User: My target is an L,D-transpeptidase family protein from Sphingomonas.

Target sequence: MKRLLIACTAVALLSGCETSPGPYRDIAVAPPAPVIDNPLTTAAEREAAAKFGGTALRPGDYRILPAAAIPAKGEVKVLVSLRNQKTYVYKAGQLIAISTSSHGTADHPTDPGQFKILQKKPFHRSNKYSNAPMPHMQRLDKWGRAFHGGVVPGYPASHGCIRLPPKMAKALYGLTKVGDVVEIEA

Starting minibinder: MTETERKMEELFEEFMRIYEESGKEAADDALFEFLMFVQRALERGELSPTNEELNRFYRKLEEIYQ

The two are predicted to dock like this:
């Protein structure tokens, strides 16, 4: 029965092309090249799959290369994918870490764009919403949006900040400096 | 004094002890444990955002990390 379910699953994934009476390629038309949305995220996912053996992460999970595999010198760049709810860290142009992240809710969105780390504090507190602590805070804009350690529940849960798993937030804080580039892609 | 407030004070005092003896770097894990406890307590409604003890501890941290 499960072998029959594989055929039904493939039929669902092939959406309408699964009912063809002959080979699906009776009409030899080259498929169009896929349109890659979010090219930075796509490239990051490919490199992460190669370096970490896959990119499936449970909420709150992260992966960092061993220290010996991290370049000793070079610029740090951070990529946040809002669609994938992940954050990717590069050093010297090489992916060195992948993490789950939780960004702003629909009512308090996290804006895509290019940012720089403006300020770093091992401790900061939110004045606006809950007096909540923001461990390993790295500010990205004049509105106070930042990276910080917190609960990453598997969906957007913040008021615009990017929450990282606590140990990942600490690790990122140790890797970055003020002025490092942060790219937030939709 | 609630049990949550007692635990919060215990964690903060442990942080302060390590900080005073060995400085910020040595106290980093203790700071983190205090902050995560507070974050969870606020989320669960076990600690008020206006709690006077919490705000006193925050002001001390602000002095240390300014």
């Amino acid at each position: 029965m499960k072998r029959l379910l594989i055929a039904c699953t493939a039929v669902a994934l092939l959406s309408g092309c699964e009912t063809s009476p002959g080979p699906y390629r009776d009409i030899a038309v080259a498929p169009p090249a896929p349109v890659i949305d979010n090219p930075l995220t796509t490239a990051a996912e490919r490199e992460a799959a190669a370096k970490f053996g896959g990119t499936a992460l449970r909420p709150g999970d992260y992966r960092i290369l061993p220290a010996a595999a991290i370049p000793a010198k070079g610029e740090v760049k951070v990529l946040v994918s809002l669609r994938n709810q992940k954050t990717y860290v590069y050093k010297a142009g090489q992916l060195i870490a992948i993490s789950t992240s939780s960004h702003g809710t629909a009512d308090h969105p996290t804006d895509p764009g290019q940012f720089k780390i403006l300020q770093k504090k091992p401790f900061h507190r939110s004045n606006k919403y809950s007096n909540a602590p923001m461990p390993h805070m790295q500010r990205l804009d004049k509105w106070g949006r930042a990276f910080h350690g917190g609960v990453v529940p598997g969906y957007p849960a913040s008021h615009g900040c990017i929450r990282l798993p606590p140990k990942m937030a600490k690790a990122l804080y140790g890797l970055t400096k003020v002025g490092d580039v942060v790219e937030i892609e939709a | 004094m609630t049990e949550t407030e007692r635990k919060m004070e215990e964690l903060f005092e442990e942080f302060m002890r390590i900080y005073e003896e060995s400085g910020k770097e040595a106290a980093d894990d203790a700071l983190f444990e205090f902050l995560m406890f507070v974050q969870r307590a606020l989320e669960r409604g076990e600690l008020s955002p206006t709690n006077e003890e919490l705000n006193r501890f925050y002001r001390k941290l602000e002095e240390i990390y300014q």

Expert: Every structure and binding outcome here is a prediction from modeled complexes, not a measurement.

User: How would binding shift with D28E, L35V and Q39E? On the binder's second helix, Asp28 forms a salt bridge with target Lys170, Leu35 rests against target Phe123, Pro133 and Pro135, and Gln39 meets target Pro133 and hydrogen-bonds to Gly149's backbone.

Expert: It would probably weaken sharply. The mutant has no reliable bound structure. Valine may be too short for that hydrophobic patch, but this mutant alone cannot separate the three mutations.

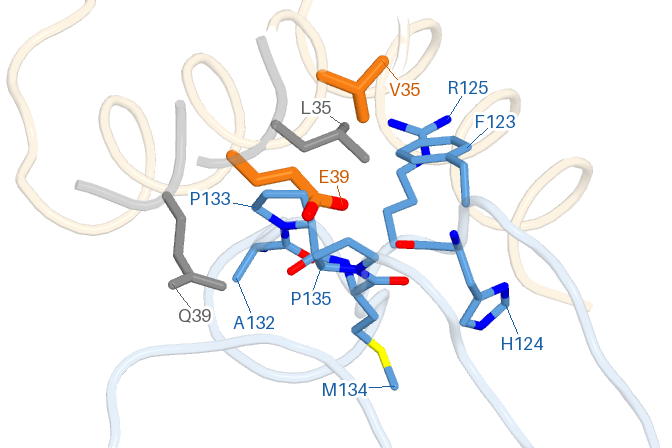
Q39E and L35V overlaid near target Phe123, Pro133 and Pro135, with old side chains gray, new ones orange and target residues blue. In every panel, a dashed line is a polar contact in that particular model; some don't hold up in repeat predictions, and the text doesn't count them.

User: Would ordering Y58L give me a better binder? Tyr58, on the third helix, contacts target Phe123, Arg125, Asn131 and Pro133, and hydrogen-bonds to Asn131's backbone.

Expert: No, a much worse one is predicted, with no dependable placement. Leucine lacks both the broad ring and the hydroxyl, which probably anchor this helix together.

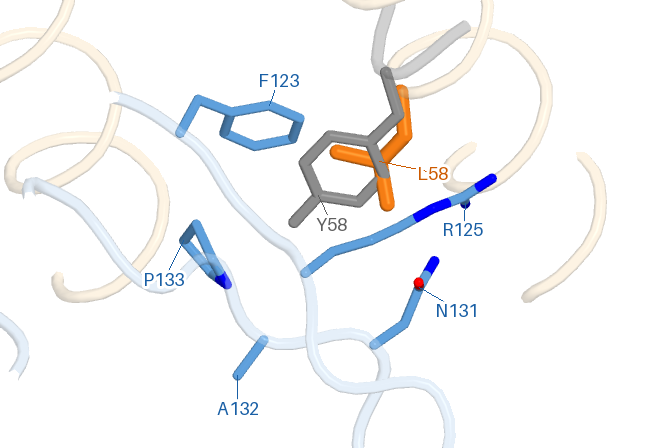
Y58L beside target Phe123, Arg125, Asn131 and Pro133.

User: Does F32K bind more tightly or more loosely? Phe32, on the second helix, lies against target Pro166.

Expert: Far more loosely, by prediction, and its position is uncertain. Lysine likely sacrifices ring packing while bringing positive charge near target Lys167 and Lys170.

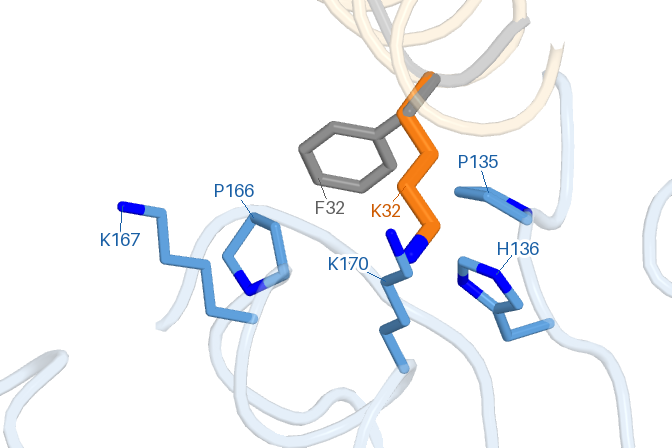
F32K near target Pro166, Lys167 and Lys170.

User: What would Y65V do to binding? Tyr65, near the binder's C-terminus, covers target Pro122.

Expert: It would likely weaken greatly, and no convincing complex emerges. Aromatic rings stack well on proline, whereas valine probably cannot reach it.

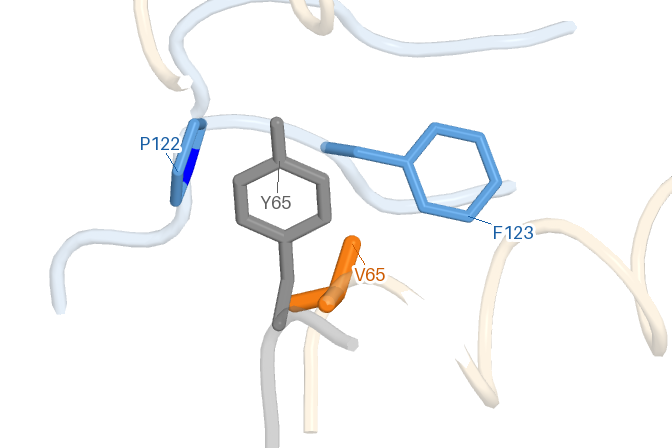
Y65V beside target Pro122 and Phe123.

User: Is a mutant with L42V, Y58F and E62G worth ordering? Binder Leu42 grazes the target from Ser130 to Pro133, Tyr58 makes the ring contacts and hydrogen bond above, and Glu62 pairs with target Arg125.

Expert: No, it is predicted to be far worse, without a trustworthy fit. It removes a hydroxyl and a charge, and glycine may loosen the third helix, but no single mutation can be blamed.

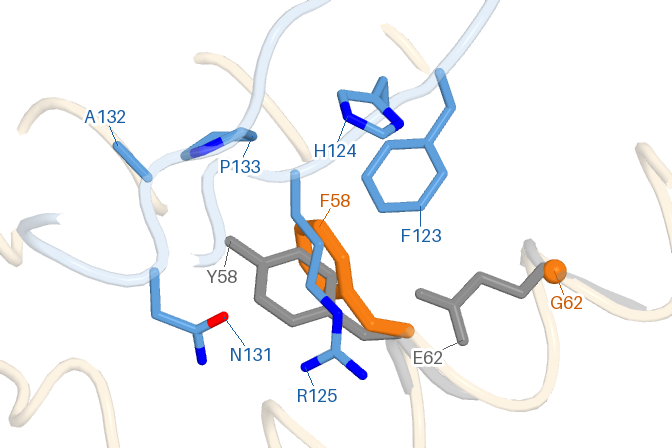
Y58F and E62G near target Phe123, Arg125 and Asn131.

User: Is binding tighter or looser with D28E, Q39E and R59D? Binder Asp28 pairs with target Lys170, Gln39 contacts target Pro133 and Gly149, and Arg59, on the third helix, only brushes target Arg125.

Expert: Much tighter, by prediction, making this the best design so far. Glu28 keeps the salt bridge and also lies along Lys170. Glu39 contacts target Gly150 and Val151, hydrogen-bonds to Val151's backbone and pairs with target Arg163. Asp59 pairs with Arg125, and binder Asp29 gains target Lys167, though binder Leu35 and Val38 lose some packing. Acids plausibly suit this basic surface, but the credit is shared.

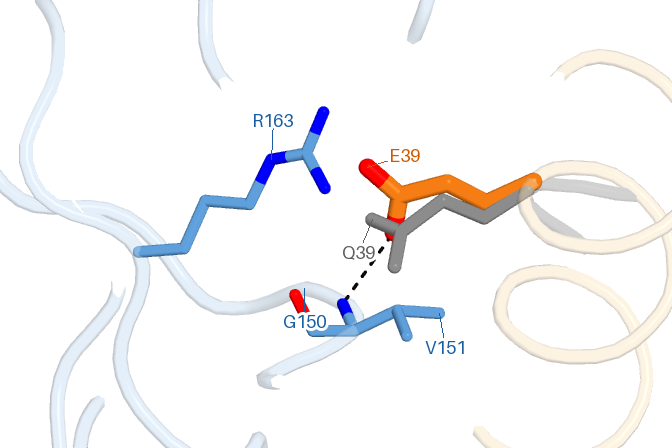
Q39E beside target Gly150, Val151 and Arg163.

User: How would binding respond to N55P, D59N and E62K? On the third helix, Asn55 now grazes target Arg125, while Asp59 and Glu62 form salt bridges with it.

Expert: It would probably fall steeply, with no credible bound arrangement. Both acids go, lysine may repel Arg125, and proline may distort the helix. Their separate effects are unknown.

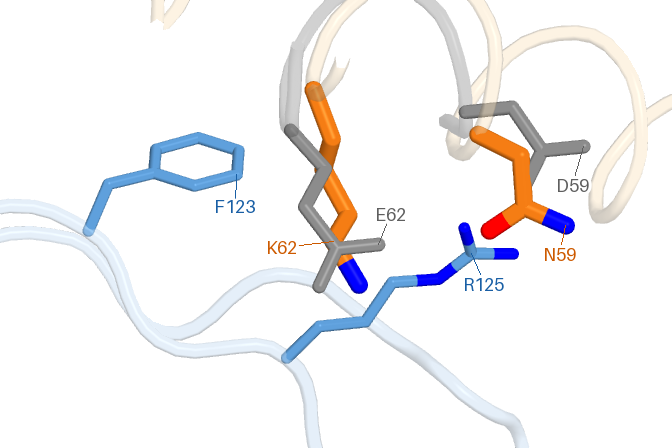
E62K and D59N near target Phe123 and Arg125.

User: Would D59R give me a better binder? It returns to arginine where binder Asp59 pairs with target Arg125.

Expert: Yes, a better one is predicted, and it becomes the best design so far. Arg59 hardly contacts Arg125, but binder Leu35 regains target Phe123, and binder Val38 and Glu39 settle against target Pro133. That packing may outweigh the salt bridge and a few lost third-helix contacts.

Only D28E and Q39E now remain, so the first mutant differs from this design by L35V alone, which implicates the valine.

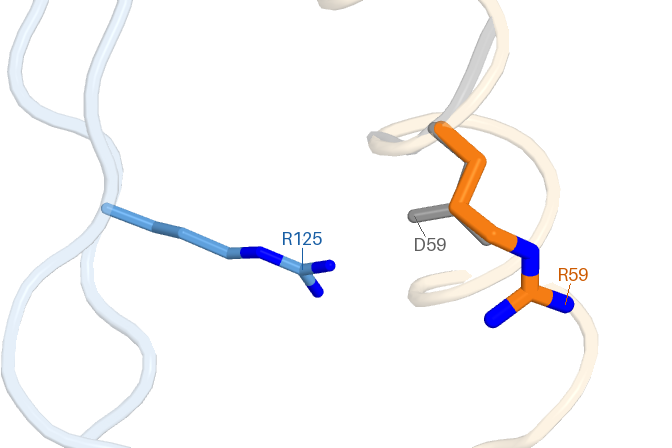
D59R beside target Arg125.

User: Does E62D bind more tightly or loosely than that? Binder Glu62 touches target Phe123 and pairs with Arg125.

Expert: More loosely, according to the prediction. Asp62 keeps the salt bridge but loses Phe123, and binder Asn55 loses its hydrogen bond to Arg125. Glutamate's length seems to matter alongside its charge.

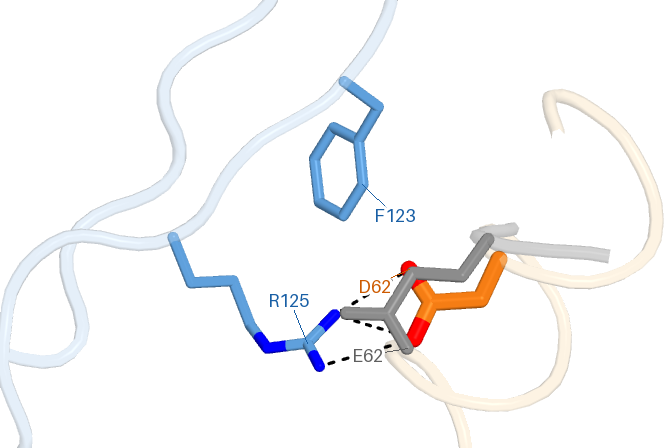
E62D beside target Phe123 and Arg125.

User: How would L35K shift binding? Binder Leu35 sits against target Phe123, Pro133 and Pro135.

Expert: It would likely weaken drastically, leaving no reliable complex. Burying a charge among those rings is probably costly. Together with the valine result, this suggests a need for both hydrophobicity and reach.

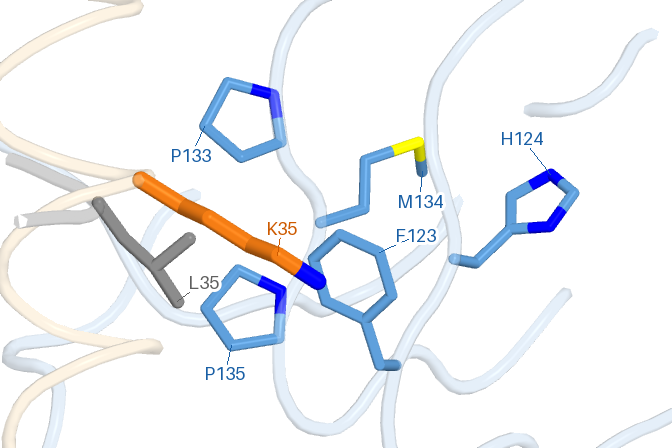
L35K among target Phe123, Pro133 and Pro135.

User: Should I order D29V? Asp29, on the second helix, forms a salt bridge with target Lys167.

Expert: No, expect a far worse binder, with no clear placement. Valine cannot pair with lysine and is less suited to helices, and either could contribute.

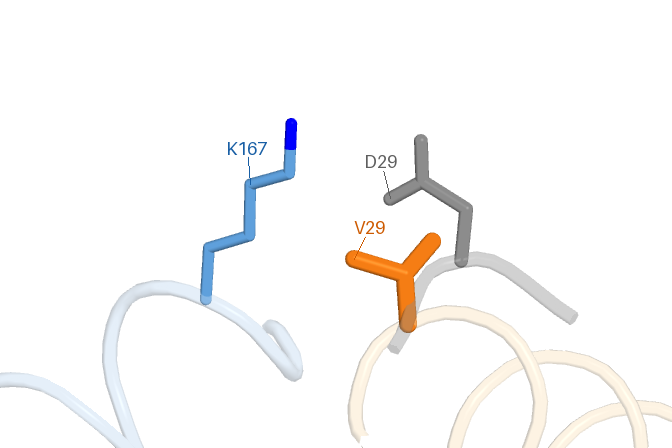
D29V near target Lys167.

User: Would P49R tighten or loosen binding? Pro49, in the loop between the binder's second and third helices, rests on target Tyr129 and Ser130, and its backbone hydrogen-bonds to Asn131.

Expert: It is predicted to loosen it greatly. Arg49 loses those contacts and merely skims target Ala132 and Pro133. Binder Val38 and Glu39 also leave Pro133, although Glu62 and Tyr65 gain contacts. Proline probably shapes the loop to fit the target.

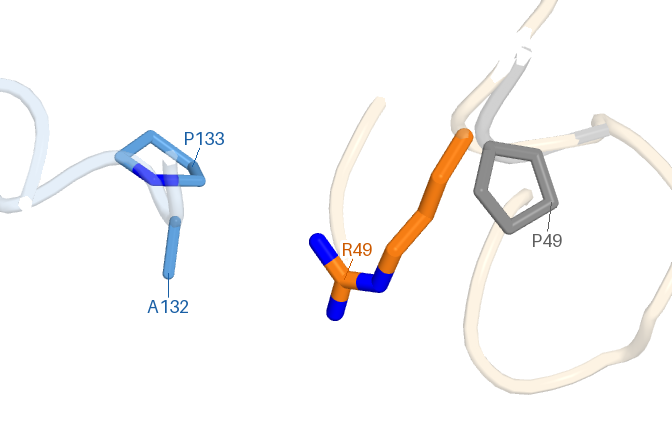
P49R near target Ala132 and Pro133.

User: What happens with E28N, L35R and E39Q? Binder Glu28 pairs with target Lys170, Leu35 fills the patch around target Phe123, and Glu39 bonds to target Arg163 and Val151's backbone.

Expert: Binding would probably weaken severely, and no dependable structure results. Two acids disappear and a charge enters the hydrophobic patch. That echoes L35K, without isolating a cause.

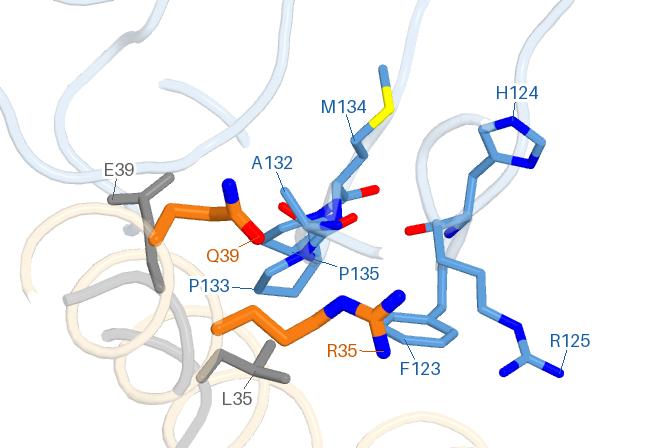
E39Q and L35R near target Phe123, Pro133 and Pro135.

User: Would E39W be a better binder to order? Besides those two bonds, binder Glu39 packs against target Pro133, Gly150, Val151 and Arg163.

Expert: No, it is predicted to be much worse. Trp39 still touches Pro133 and Val151, but makes neither bond. Binder Arg40 also loses Val151, and binder Glu43 loses its salt bridge to Arg163. Bulk apparently cannot replace this polar network.

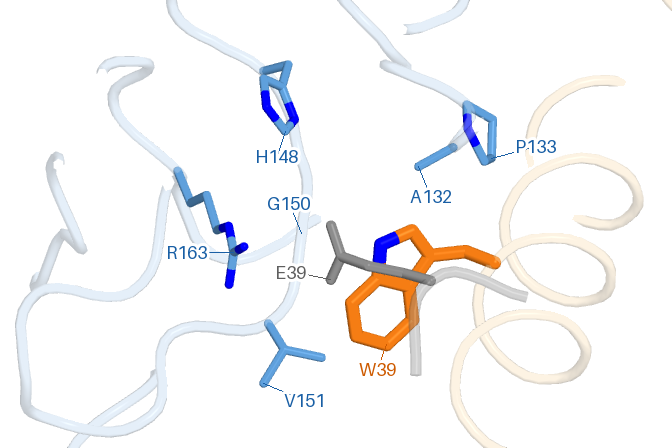
E39W beside target Pro133, Val151 and Arg163.

User: Is binding tighter or looser with E25D, R40L and R59D? On the second helix, Glu25 has no consistent target contact and Arg40 touches target Val151, while binder Arg59 skims target Arg125.

Expert: Far looser, in the model. Asp25 still makes no lasting contact, Leu40 keeps Val151 and Asp59 pairs with Arg125, but the binder shifts. Its Glu28 leaves target Lys170, and its Phe32 trades target Pro166 for Phe123 and Pro135. Asp59 was already unfavorable alone, though the local contacts do not explain so large a drop.

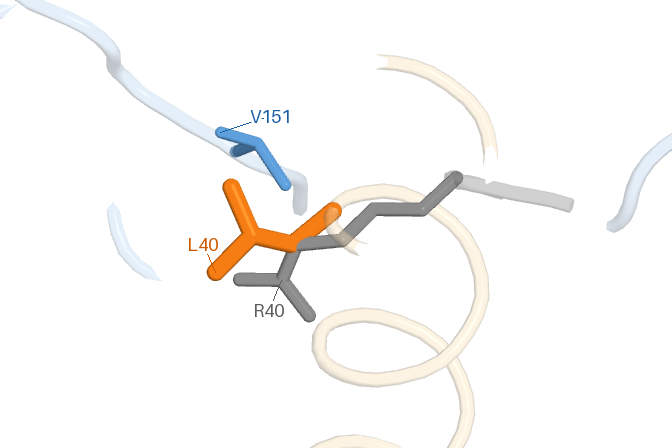
R40L beside target Val151.

User: How would L31F affect binding? Leu31, on the second helix, has no steady contact with the target.

Expert: It would probably strengthen, and this becomes the best design so far. Phe31 reaches target Pro135, and binder Tyr65 regains target Pro122. The larger ring likely extends the hydrophobic contact beside binder Leu35.

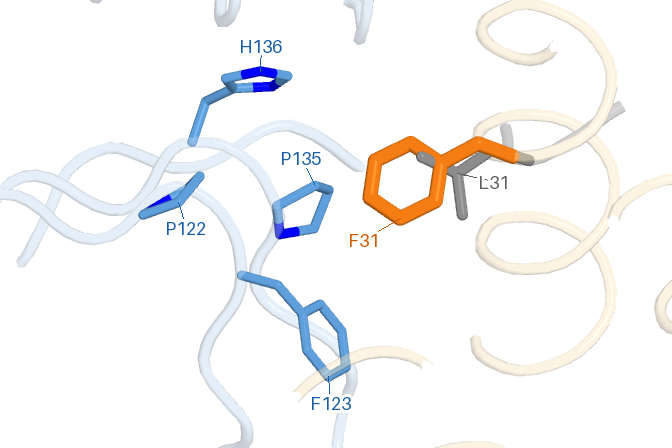
L31F near target Pro122, Phe123, Pro135 and His136.

User: Would ordering N55D improve on that? Binder Asn55 now hydrogen-bonds to target Arg125 and Asn131.

Expert: No, an equivalent binder is predicted, so Asn55 stays. Asp55 exchanges those hydrogen bonds for a salt bridge with Arg125, apparently an even trade.

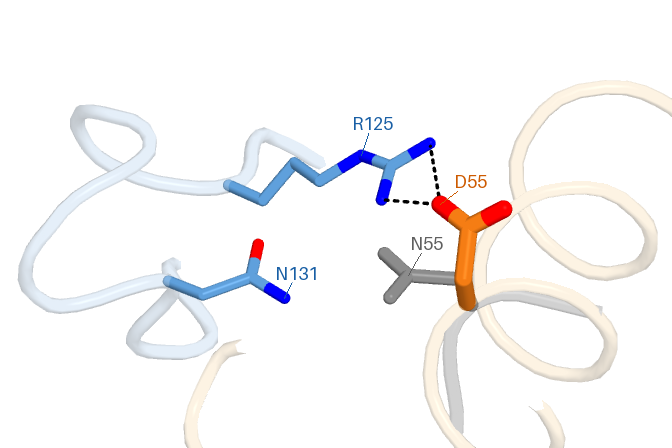
N55D beside target Arg125 and Asn131.

User: Does P49L bind more tightly or more loosely? Binder Pro49 still meets target Tyr129, Ser130 and Asn131.

Expert: Much more loosely, by prediction. Leu49 makes no stable contact, binder Glu39 loses target Pro133, and binder Tyr65 loses target Pro122. Since hydrophobic leucine fares poorly just as arginine does, proline's rigid shape is probably what counts.

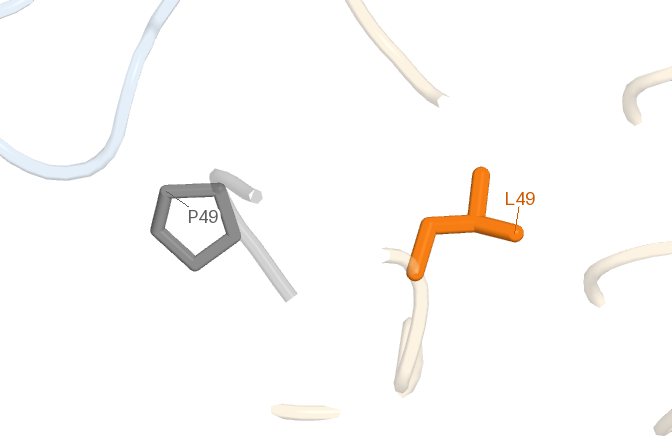
P49L in the binder's loop, with no target residue close enough to draw.

User: Which design is best overall?

Expert: The one carrying D28E, L31F and Q39E. It is predicted to bind far better than the starting design, with a confidently modeled interface.

Final sequence: MTETERKMEELFEEFMRIYEESGKEAAEDAFFEFLMFVERALERGELSPTNEELNRFYRKLEEIYQ

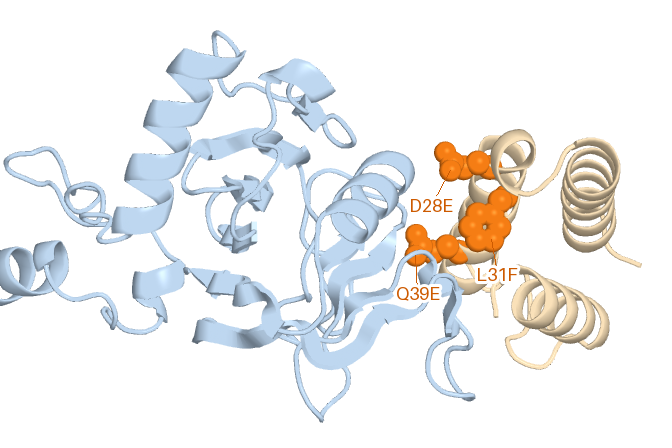
The final complex, with the target pale blue, the binder pale orange and the side chains of D28E, L31F and Q39E as orange spheres.

User: What does this target want from a binder?

Expert: The predictions favor a hydrophobic center bordered by acids. At the center, binder Leu35 covers target Phe123, Pro133 and Pro135. Around it, aromatic rings at binder positions 31, 32, 58 and 65 meet target Pro135, Pro166, the Phe123 and Pro133 region, and Pro122, respectively. Binder Pro49 fits the target's loop from Tyr129 to Asn131.

At the border, they favor binder Glu28 against target Lys170, Asp29 against Lys167, Glu39 against Arg163 and Val151's backbone, and Glu62 against Arg125. The gains from Glu28 and Glu39 are only seen together. Binder position 55 accepts asparagine or aspartate.

They disfavor positive charge at binder positions 32 and 35, smaller side chains at 35, 58, 62 and 65, valine at 29, tryptophan at 39, and replacing Pro49. An extra salt bridge is not automatically a gain: position 59 does better with arginine than aspartate, possibly because the central packing stays intact.